Mutational analysis of a minibinder against a bacterial antioxidant protein

The target is a bacterial alkyl hydroperoxide reductase subunit C/thiol-specific antioxidant domain-containing protein.

Target sequence: MKLPVPQTPSAKSYLGLTGEGSFAISQIKAQVVIIEIFNMYCSNCQREAPKVNELYRAVDKDPNLKGKIKIIGIGAGNTPLEAEVFRKNYQVPFPLFPDEDYAIHKAIGEVRTPFFICAKRNADGSLNVFHTNKGGFQAPAQFLKQIVTLSGL

Starting binder sequence: NFNIPAMIDAFRREGKDLEGRKEAFKVLAREVKAAQPFKSELDAMLYAFKYYPQIMDQLEREQ

Modelled complex:
């Protein structure tokens, strides 16, 4: 599963990427990766956006988690422009990626949005899914606590 | 310059699923670009997207 390397230096640095072109999600320099599958036209995704931003900030403000948990969004059926509109409108502080042809969405089972995939880095360097969440989470702090507990951070 | 009631009518006709919402939004963004041709495509879409919540709230109340 490949995504385009962000053109924005800050997004590239956030993910710990040094190359050009495309990257595999396993190349993200983090112990835990949280992936939101969203769609710009989905009302629940729009309502969820402020809570996902709060989740990001809770990680960023915690010295024990900062840099260890990283968040991305994948816009199922969204163009690059649609993903950027969503990012700007909700001031999303983490990278958002288009999935214009639904290739990623199909690969994960055509889930309803929003959908969250949480993966952790194993000792052998592999990145394995340990948790998924159908629909929005209720409280960012509680969701983060669940992720920390399940991942062993 | 654009007409909010006409945009709500377009979403009422087209916006019953995500693909219909996308098509109705494209019409809205095209009208913004036509009315304000100096805007980039991104800025026109962003401007149009600011009205999307109002349109969806209106449609949900009518159901």
């Amino acid at each position: 599963m490949k995504l385009p390397v962000p053109q924005t230096p800050s997004a590239k640095s956030y993910l710990g990427l040094t190359g050009e072109g495309s990257f595999a999600i396993s190349q993200i320099k983090a112990q835990v990766v949280i992936i939101e599958i969203f769609n710009m036209y989905c009302s629940n995704c729009q309502r969820e956006a402020p809570k996902v931003n709060e989740l990001y900030r809770a990680v960023d403000k915690d010295p024990n988690l900062k840099g260890k948990i990283k968040i991305i969004g994948i816009g199922a059926g969204n163009t690059p422009l649609e993903a950027e509109v969503f990012r700007k409108n909700y001031q999303v502080p983490f990278p958002l990626f288009p999935d214009e042809d639904y290739a990623i969405h199909k690969a994960i089972g055509e889930v309803r949005t929003p959908f969250f995939i949480c993966a952790k880095r194993n000792a052998d360097g592999s990145l394995n899914v340990f948790h998924t969440n159908k629909g929005g989470f209720q409280a960012p702090a509680q969701f983060l606590k669940q992720i920390v507990t399940l991942s062993g951070l | 310059n654009f007409n909010i009631p006409a945009m709500i009518d377009a979403f009422r006709r087209e916006g019953k699923d995500l693909e219909g919402r996308k098509e109705a939004f494209k019409v809205l963004a095209r009208e913004v670009k036509a009315a304000q041709p100096f805007k980039s495509e991104l800025d026109a879409m962003l401007y149009a997207f600011k009205y999307y919540p109002q349109i969806m709230d209106q449609l949900e109340r009518e159901q």

All structures and changes in binding described here are computational predictions, and none has been measured in the laboratory.

(1) The first candidate changes K to N at position 22, in helix 2 of the binder. Predicted recognition of the target is far poorer than for the starting design, which serves as the parent until a candidate improves on it. In the parent, K22 lies against target Y41, donates a hydrogen bond to the backbone of target G77 and forms a salt bridge with target E82. Asparagine is shorter and uncharged, and probably cannot span this site. The variant cannot be placed reliably on the target, so this inference rests on the parent's contacts.

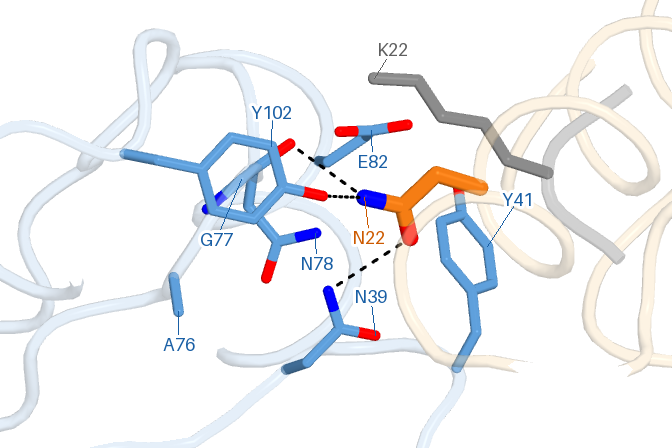
K to N at binder position 22, with the old side chain in gray, the new one in orange and target residues, including Y41, G77 and E82, in blue. Dashes in these pictures mark polar contacts in a single prediction; some don't hold up in repeat predictions, and the text doesn't count them.

(2) Given L to Y at position 18, also in helix 2, binding is expected to be essentially unaltered. L18 rests on the target loop residues N39, Y41 and C42. Tyrosine keeps these contacts and adds a hydrogen bond to target T113, while elsewhere binder E60 loses its salt bridge with target R47. The loop seems to accept either an aliphatic or an aromatic partner, but the new hydrogen bond brings no net advantage, and L18 stays.

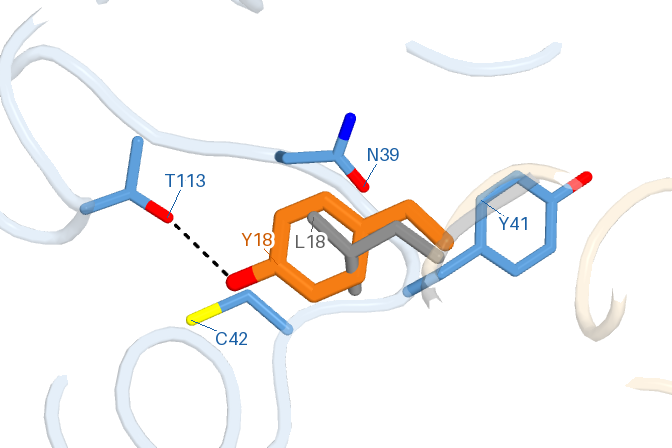
L to Y at binder position 18, with target N39, Y41, C42 and T113.

(3) Mutating F to I at position 49, in helix 3, has a neutral influence on predicted binding. The phenyl ring reaches target M40, Q46, V85, N89 and Y90, whereas isoleucine meets only V85 and N89. A smaller hydrophobic residue covering this part of the target helix appears to be sufficient. The parent is unchanged.

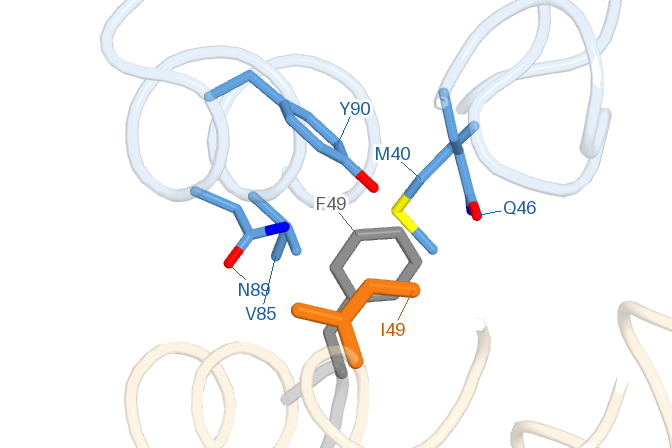
F to I at binder position 49, with target M40, Q46, V85, N89 and Y90.

(4) In the candidate with E to D at position 41, modelled recognition of the target is intact. Binder E41, in helix 3, leans on target L81, and aspartate, shorter by a methylene group, only grazes it. The charge is conserved, and the packing that is lost probably contributes little. The mutation is not carried forward.

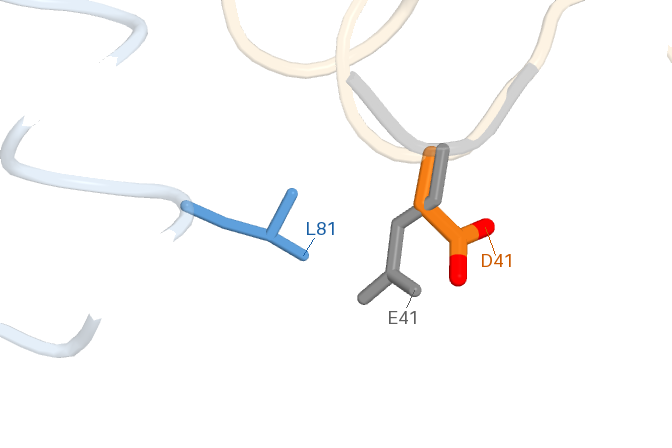
E to D at binder position 41, with target L81.

(5) With F to P at position 25, the model expects diminished binding. F25 extends from helix 2 onto target M40 and Y41, while proline makes no lasting contact. The binder also shifts: its A10 and F11 now meet target Y41 and its E14 meets target N39, while its L18 and K22 leave Y41 and its E19 loses a hydrogen bond to target Y102. Proline removes the aromatic surface and tends to distort a helix, and either effect could account for the result. F25 is retained.

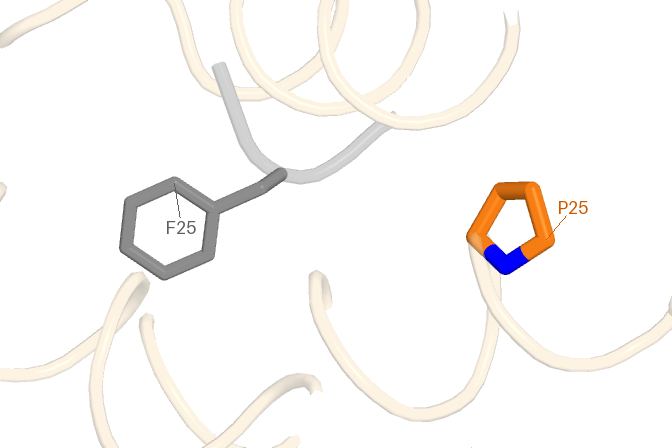
F to P at binder position 25, with the old binder laid onto the new pose and no target residue near enough to be drawn.

(6) Combining L to H at position 42 with L to E at position 46 is predicted to disfavor binding. In helix 3 of the parent, L42 covers target L81, E84, V85 and K88, and L46 continues along the same target helix over K88 and N89. The candidate has no dependable binding orientation. Polar side chains may be poor partners for the nonpolar surface of L81, V85 and the stem of K88, although the effects of the two mutations cannot be separated. Neither is kept.

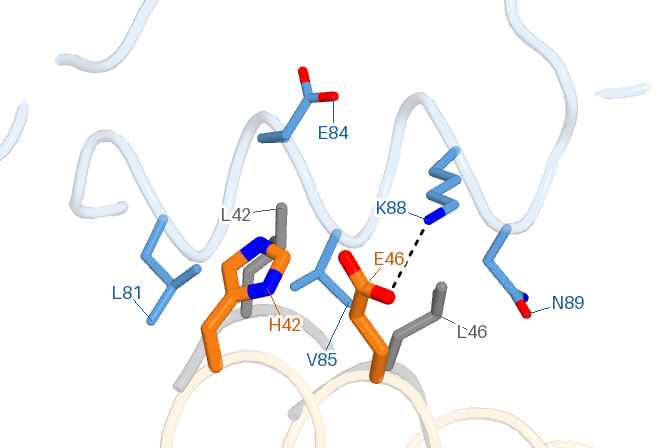
L to H at binder position 42 and L to E at position 46, with target L81, E84, V85, K88 and N89.

(7) In the variant carrying Y to I at position 52, computed recognition of the target is preserved. Y52, in helix 3, contacts target Y41 and Q46 and forms a hydrogen bond with the Y41 backbone. Isoleucine lacks the hydroxyl and merely brushes Q46, but binder K50 gains a hydrogen bond to target N89. Either that bond compensates or the tyrosine contacts are dispensable. The parent keeps Y52.

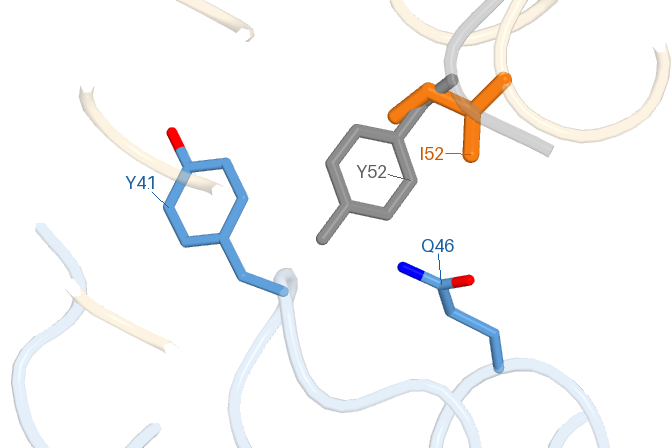
Y to I at binder position 52, with target Y41 and Q46.

(8) Given L to W at position 42 together with L to I at position 46, weaker binding is expected. The parent's leucines lie along the target helix between L81 and N89, and no trustworthy arrangement emerges for their replacements. Both new residues are hydrophobic, which suggests that shape matters here as well as polarity. The bulky indole or the β-branched isoleucine may fit badly, but this pair cannot show which, and both are set aside.

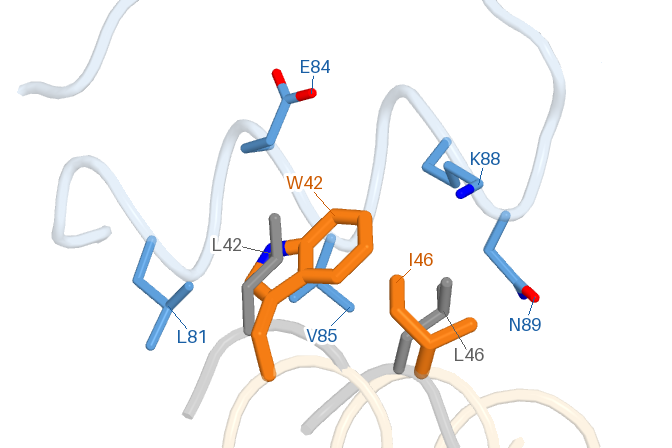
L to W at binder position 42 and L to I at position 46, with target L81, E84, V85, K88 and N89.

(9) Pairing K to Y at position 22 with E to F at position 41 strongly disfavors binding in the prediction. The complex becomes too uncertain for new contacts to be assigned. Tyrosine lacks the flexible, positively charged arm that binder K22 extends toward target G77 and E82, and phenylalanine adds bulk where binder E41 meets target L81. The earlier asparagine result makes position 22 the likelier cause, without excluding position 41. The parent stands.

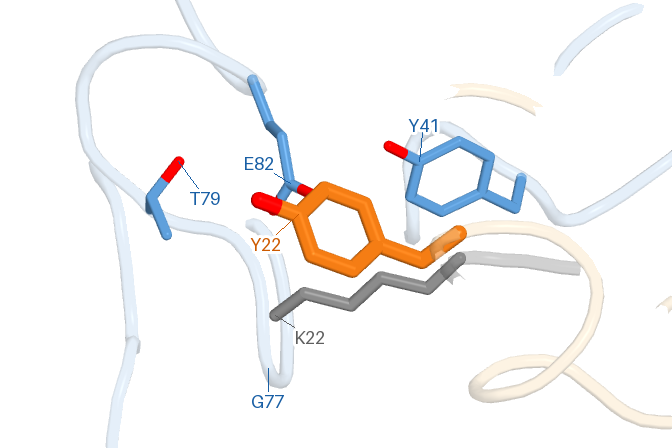
K to Y at binder position 22, with target Y41, G77, T79 and E82.

(10) When K to Y at position 22 is accompanied by L to M at position 42, predicted recognition is again far poorer. The mutations replace the lysine facing target Y41, G77 and E82 and the leucine facing target L81, E84, V85 and K88, and the binder finds no well-defined position. Methionine is a conservative replacement for leucine, so suspicion falls on the tyrosine shared with the previous candidate. Neither mutation is adopted.

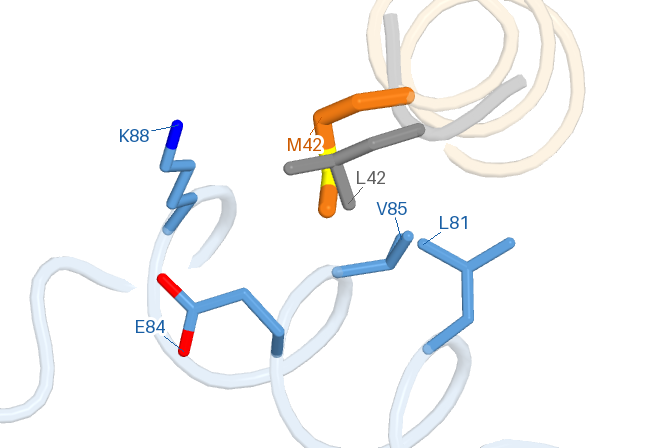
L to M at binder position 42, with target L81, E84, V85 and K88.

(11) With L to W at position 46, the model expects little change in binding. Tryptophan preserves the leucine's contacts with target K88 and N89, extends to V85 and forms a hydrogen bond with N89. Binder D43 also gains a salt bridge with target K88. There is evidently room for a large ring here, yet the added contacts yield no clear benefit, and the parent keeps L46.

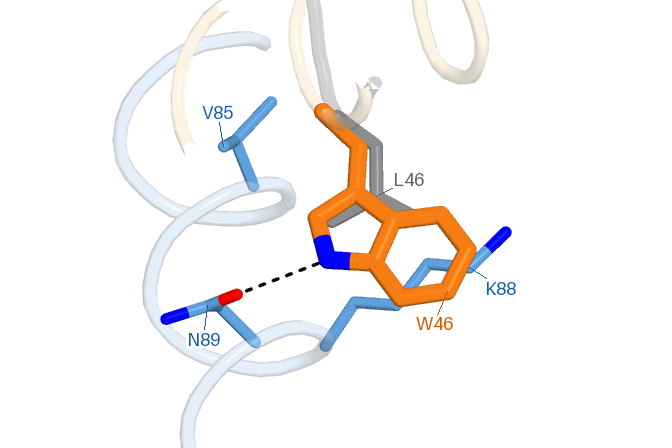
L to W at binder position 46, with target V85, K88 and N89.

(12) On its own, L to M at position 42 is neutral for computed binding. Methionine still touches target L81, E84 and K88, though no longer V85. Elsewhere, binder E19 loses its hydrogen bond to target Y102, binder F25 its contact with target M40, and binder K22 its salt bridge with target E82. This tolerance points to tyrosine as the main liability in candidate 10, and suggests that K22 offers more than its salt bridge. The parent is retained.

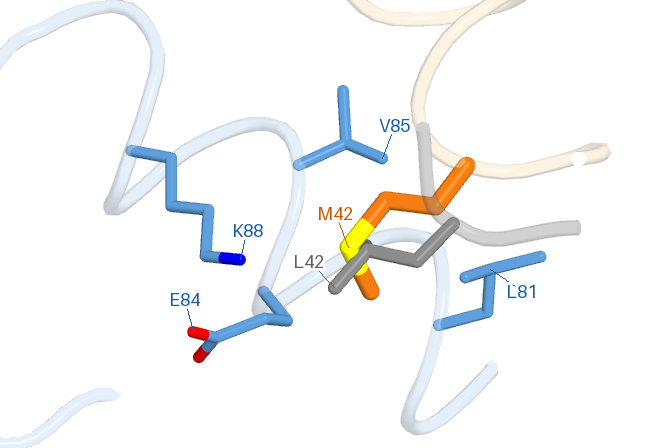
The single mutation of L to M at binder position 42, with target L81, E84, V85 and K88.

(13) In the candidate with P to L at position 53, predicted recognition of the target is far better. P53 sits within helix 3 and has no persistent contact with the target, whereas leucine packs against target Q46. Binder K50 gains a hydrogen bond to target N89, while binder M45 loses contact with target E82 and V85 and binder Y52 loses its bond to the target Y41 backbone. Besides supplying a contact, leucine restores the backbone amide hydrogen that proline lacks, which probably allows a more regular helix. This candidate becomes the parent.

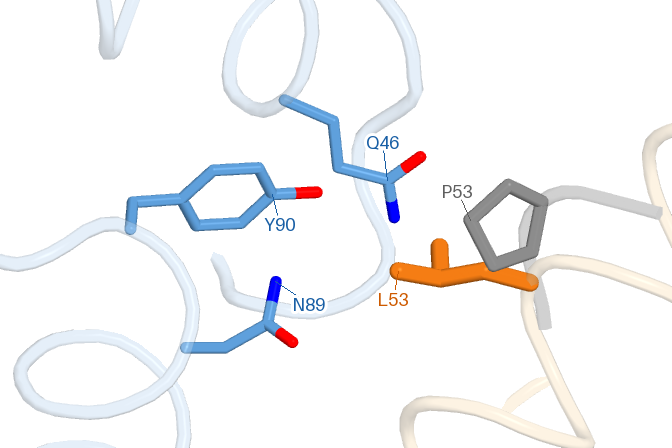
P to L at binder position 53, with target Q46, N89 and Y90.

(14) Given L to Q at position 46 in the new parent, expected binding is about the same. Glutamine keeps the contact with target N89 and gives up target K88, while binder M45 regains target V85. Since leucine, tryptophan and glutamine are all accepted, position 46 seems permissive, which hints that position 42 is the more sensitive site in candidates 6 and 8. The glutamine is not carried forward.

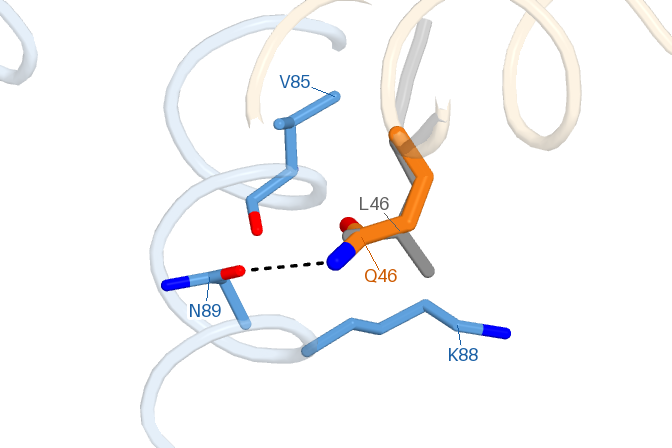
L to Q at binder position 46, with target V85, K88 and N89.

(15) Changing K to R at position 22 has no appreciable influence on modelled binding. In the current parent, K22 contacts target Y41 and the G77 backbone but makes no salt bridge with target E82. Arginine keeps the lysine's contacts and restores that bridge. Unlike asparagine and tyrosine, it is long, flexible and positively charged, which probably explains why it is tolerated. The bridge alone brings no evident gain, and the parent is unchanged.

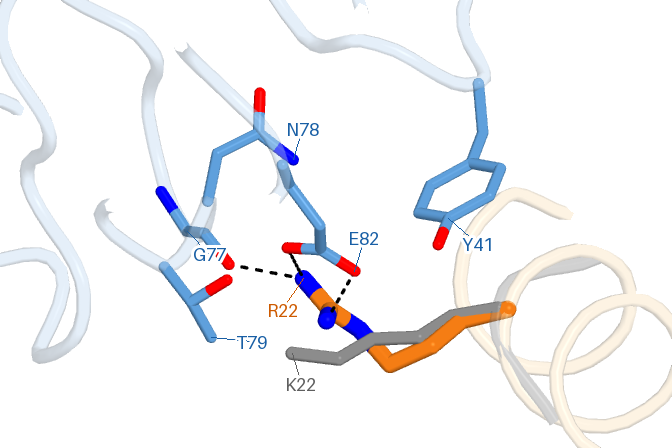
K to R at binder position 22, with target Y41, G77, N78, T79 and E82.

(16) In the variant that joins K to R at position 22 with A to V at position 29, recognition is predicted to be better. R22 again adds the salt bridge with target E82 to the contacts with Y41 and G77. Binder M45 recovers target E82 and V85, and binder Y52 recovers its hydrogen bond to the target Y41 backbone. Position 29, in helix 2, has no stable target contact with either side chain. Because arginine alone is neutral, the gain appears to require valine, acting by itself or with R22, perhaps through tighter packing within the binder. Both mutations enter the parent.

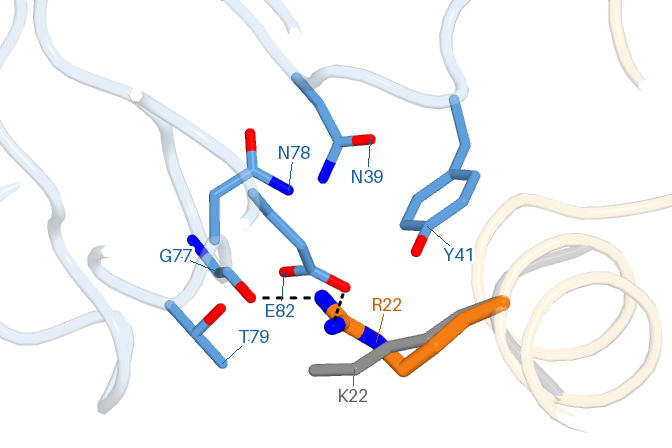
K to R at binder position 22, with target residues including N39, Y41, G77 and E82.

(17) With L to F at position 53 and E to D at position 60, the model expects greatly diminished binding. Where L53 sits against target Q46, phenylalanine only skims Q46 and Y90. Where E60 forms a salt bridge with target R47, aspartate has no consistent partner. The rigid ring may fit poorly and the shorter acid may fall short of the arginine, but neither mutation is tested alone. Candidate 2 loses the same bridge without a net penalty, so its loss may not be the whole explanation. The parent keeps L53 and E60.

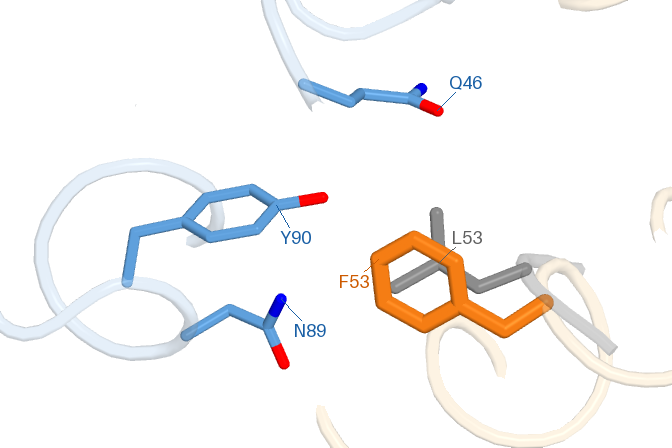
L to F at binder position 53, with target Q46, N89 and Y90.

(18) Mutating A to L at position 10, in helix 1, is predicted to favor binding. Neither residue maintains contact with the target, so the interface contacts do not explain the result. The larger hydrophobic side chain might help hold the binder's helices together, although this is conjecture. The mutation is kept.

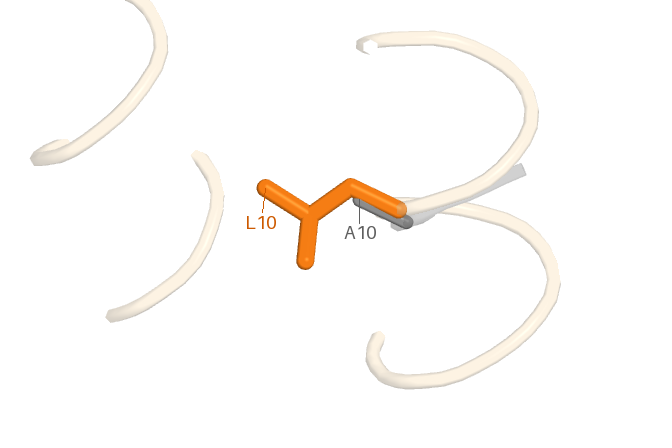
A to L at binder position 10, with no target residue near enough to be drawn.

Candidate 18 is the best design of the series. It differs from the starting design in carrying L10, R22, V29 and L53, its predicted binding is far better, and its interface is modelled with confidence.

Final binder sequence: NFNIPAMIDLFRREGKDLEGRREAFKVLVREVKAAQPFKSELDAMLYAFKYYLQIMDQLEREQ

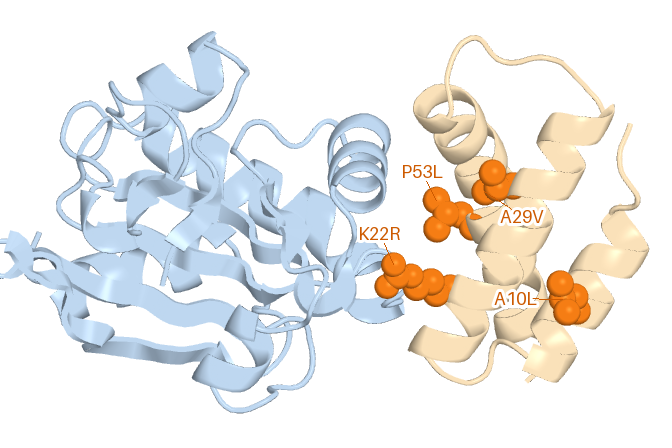
The whole final complex, with the target in pale blue, the binder in pale orange and the side chains that differ from the start as orange spheres.

Taken together, the predictions favor a binder whose helix 2 grips the target loop from N39 to C42, using L18, R21 and F25. Position 18 also accepts tyrosine. The clearest preference is for a long, positively charged side chain at position 22, either lysine or arginine, that can lie along target Y41 and reach the G77 backbone near E82. Every candidate with asparagine or tyrosine there fares far worse.

On helix 3, the predictions favor mostly hydrophobic side chains against the target helix from L81 to Y90: leucine or methionine at position 42, M45 beside it, and phenylalanine or isoleucine at position 49. Further along, they favor leucine at position 53 against target Q46, with E60 retained opposite target R47. Binder positions 41, 46 and 52 tolerate the single mutations tried, and away from the interface the larger hydrophobic residues L10 and V29 are preferred to alanine, the latter tested only alongside R22. The features to avoid are proline at helical positions 25 and 53, the histidine–glutamate and tryptophan–isoleucine pairs at positions 42 and 46, and F53 combined with D60. An extra hydrogen bond or salt bridge is not in itself enough to improve predicted binding.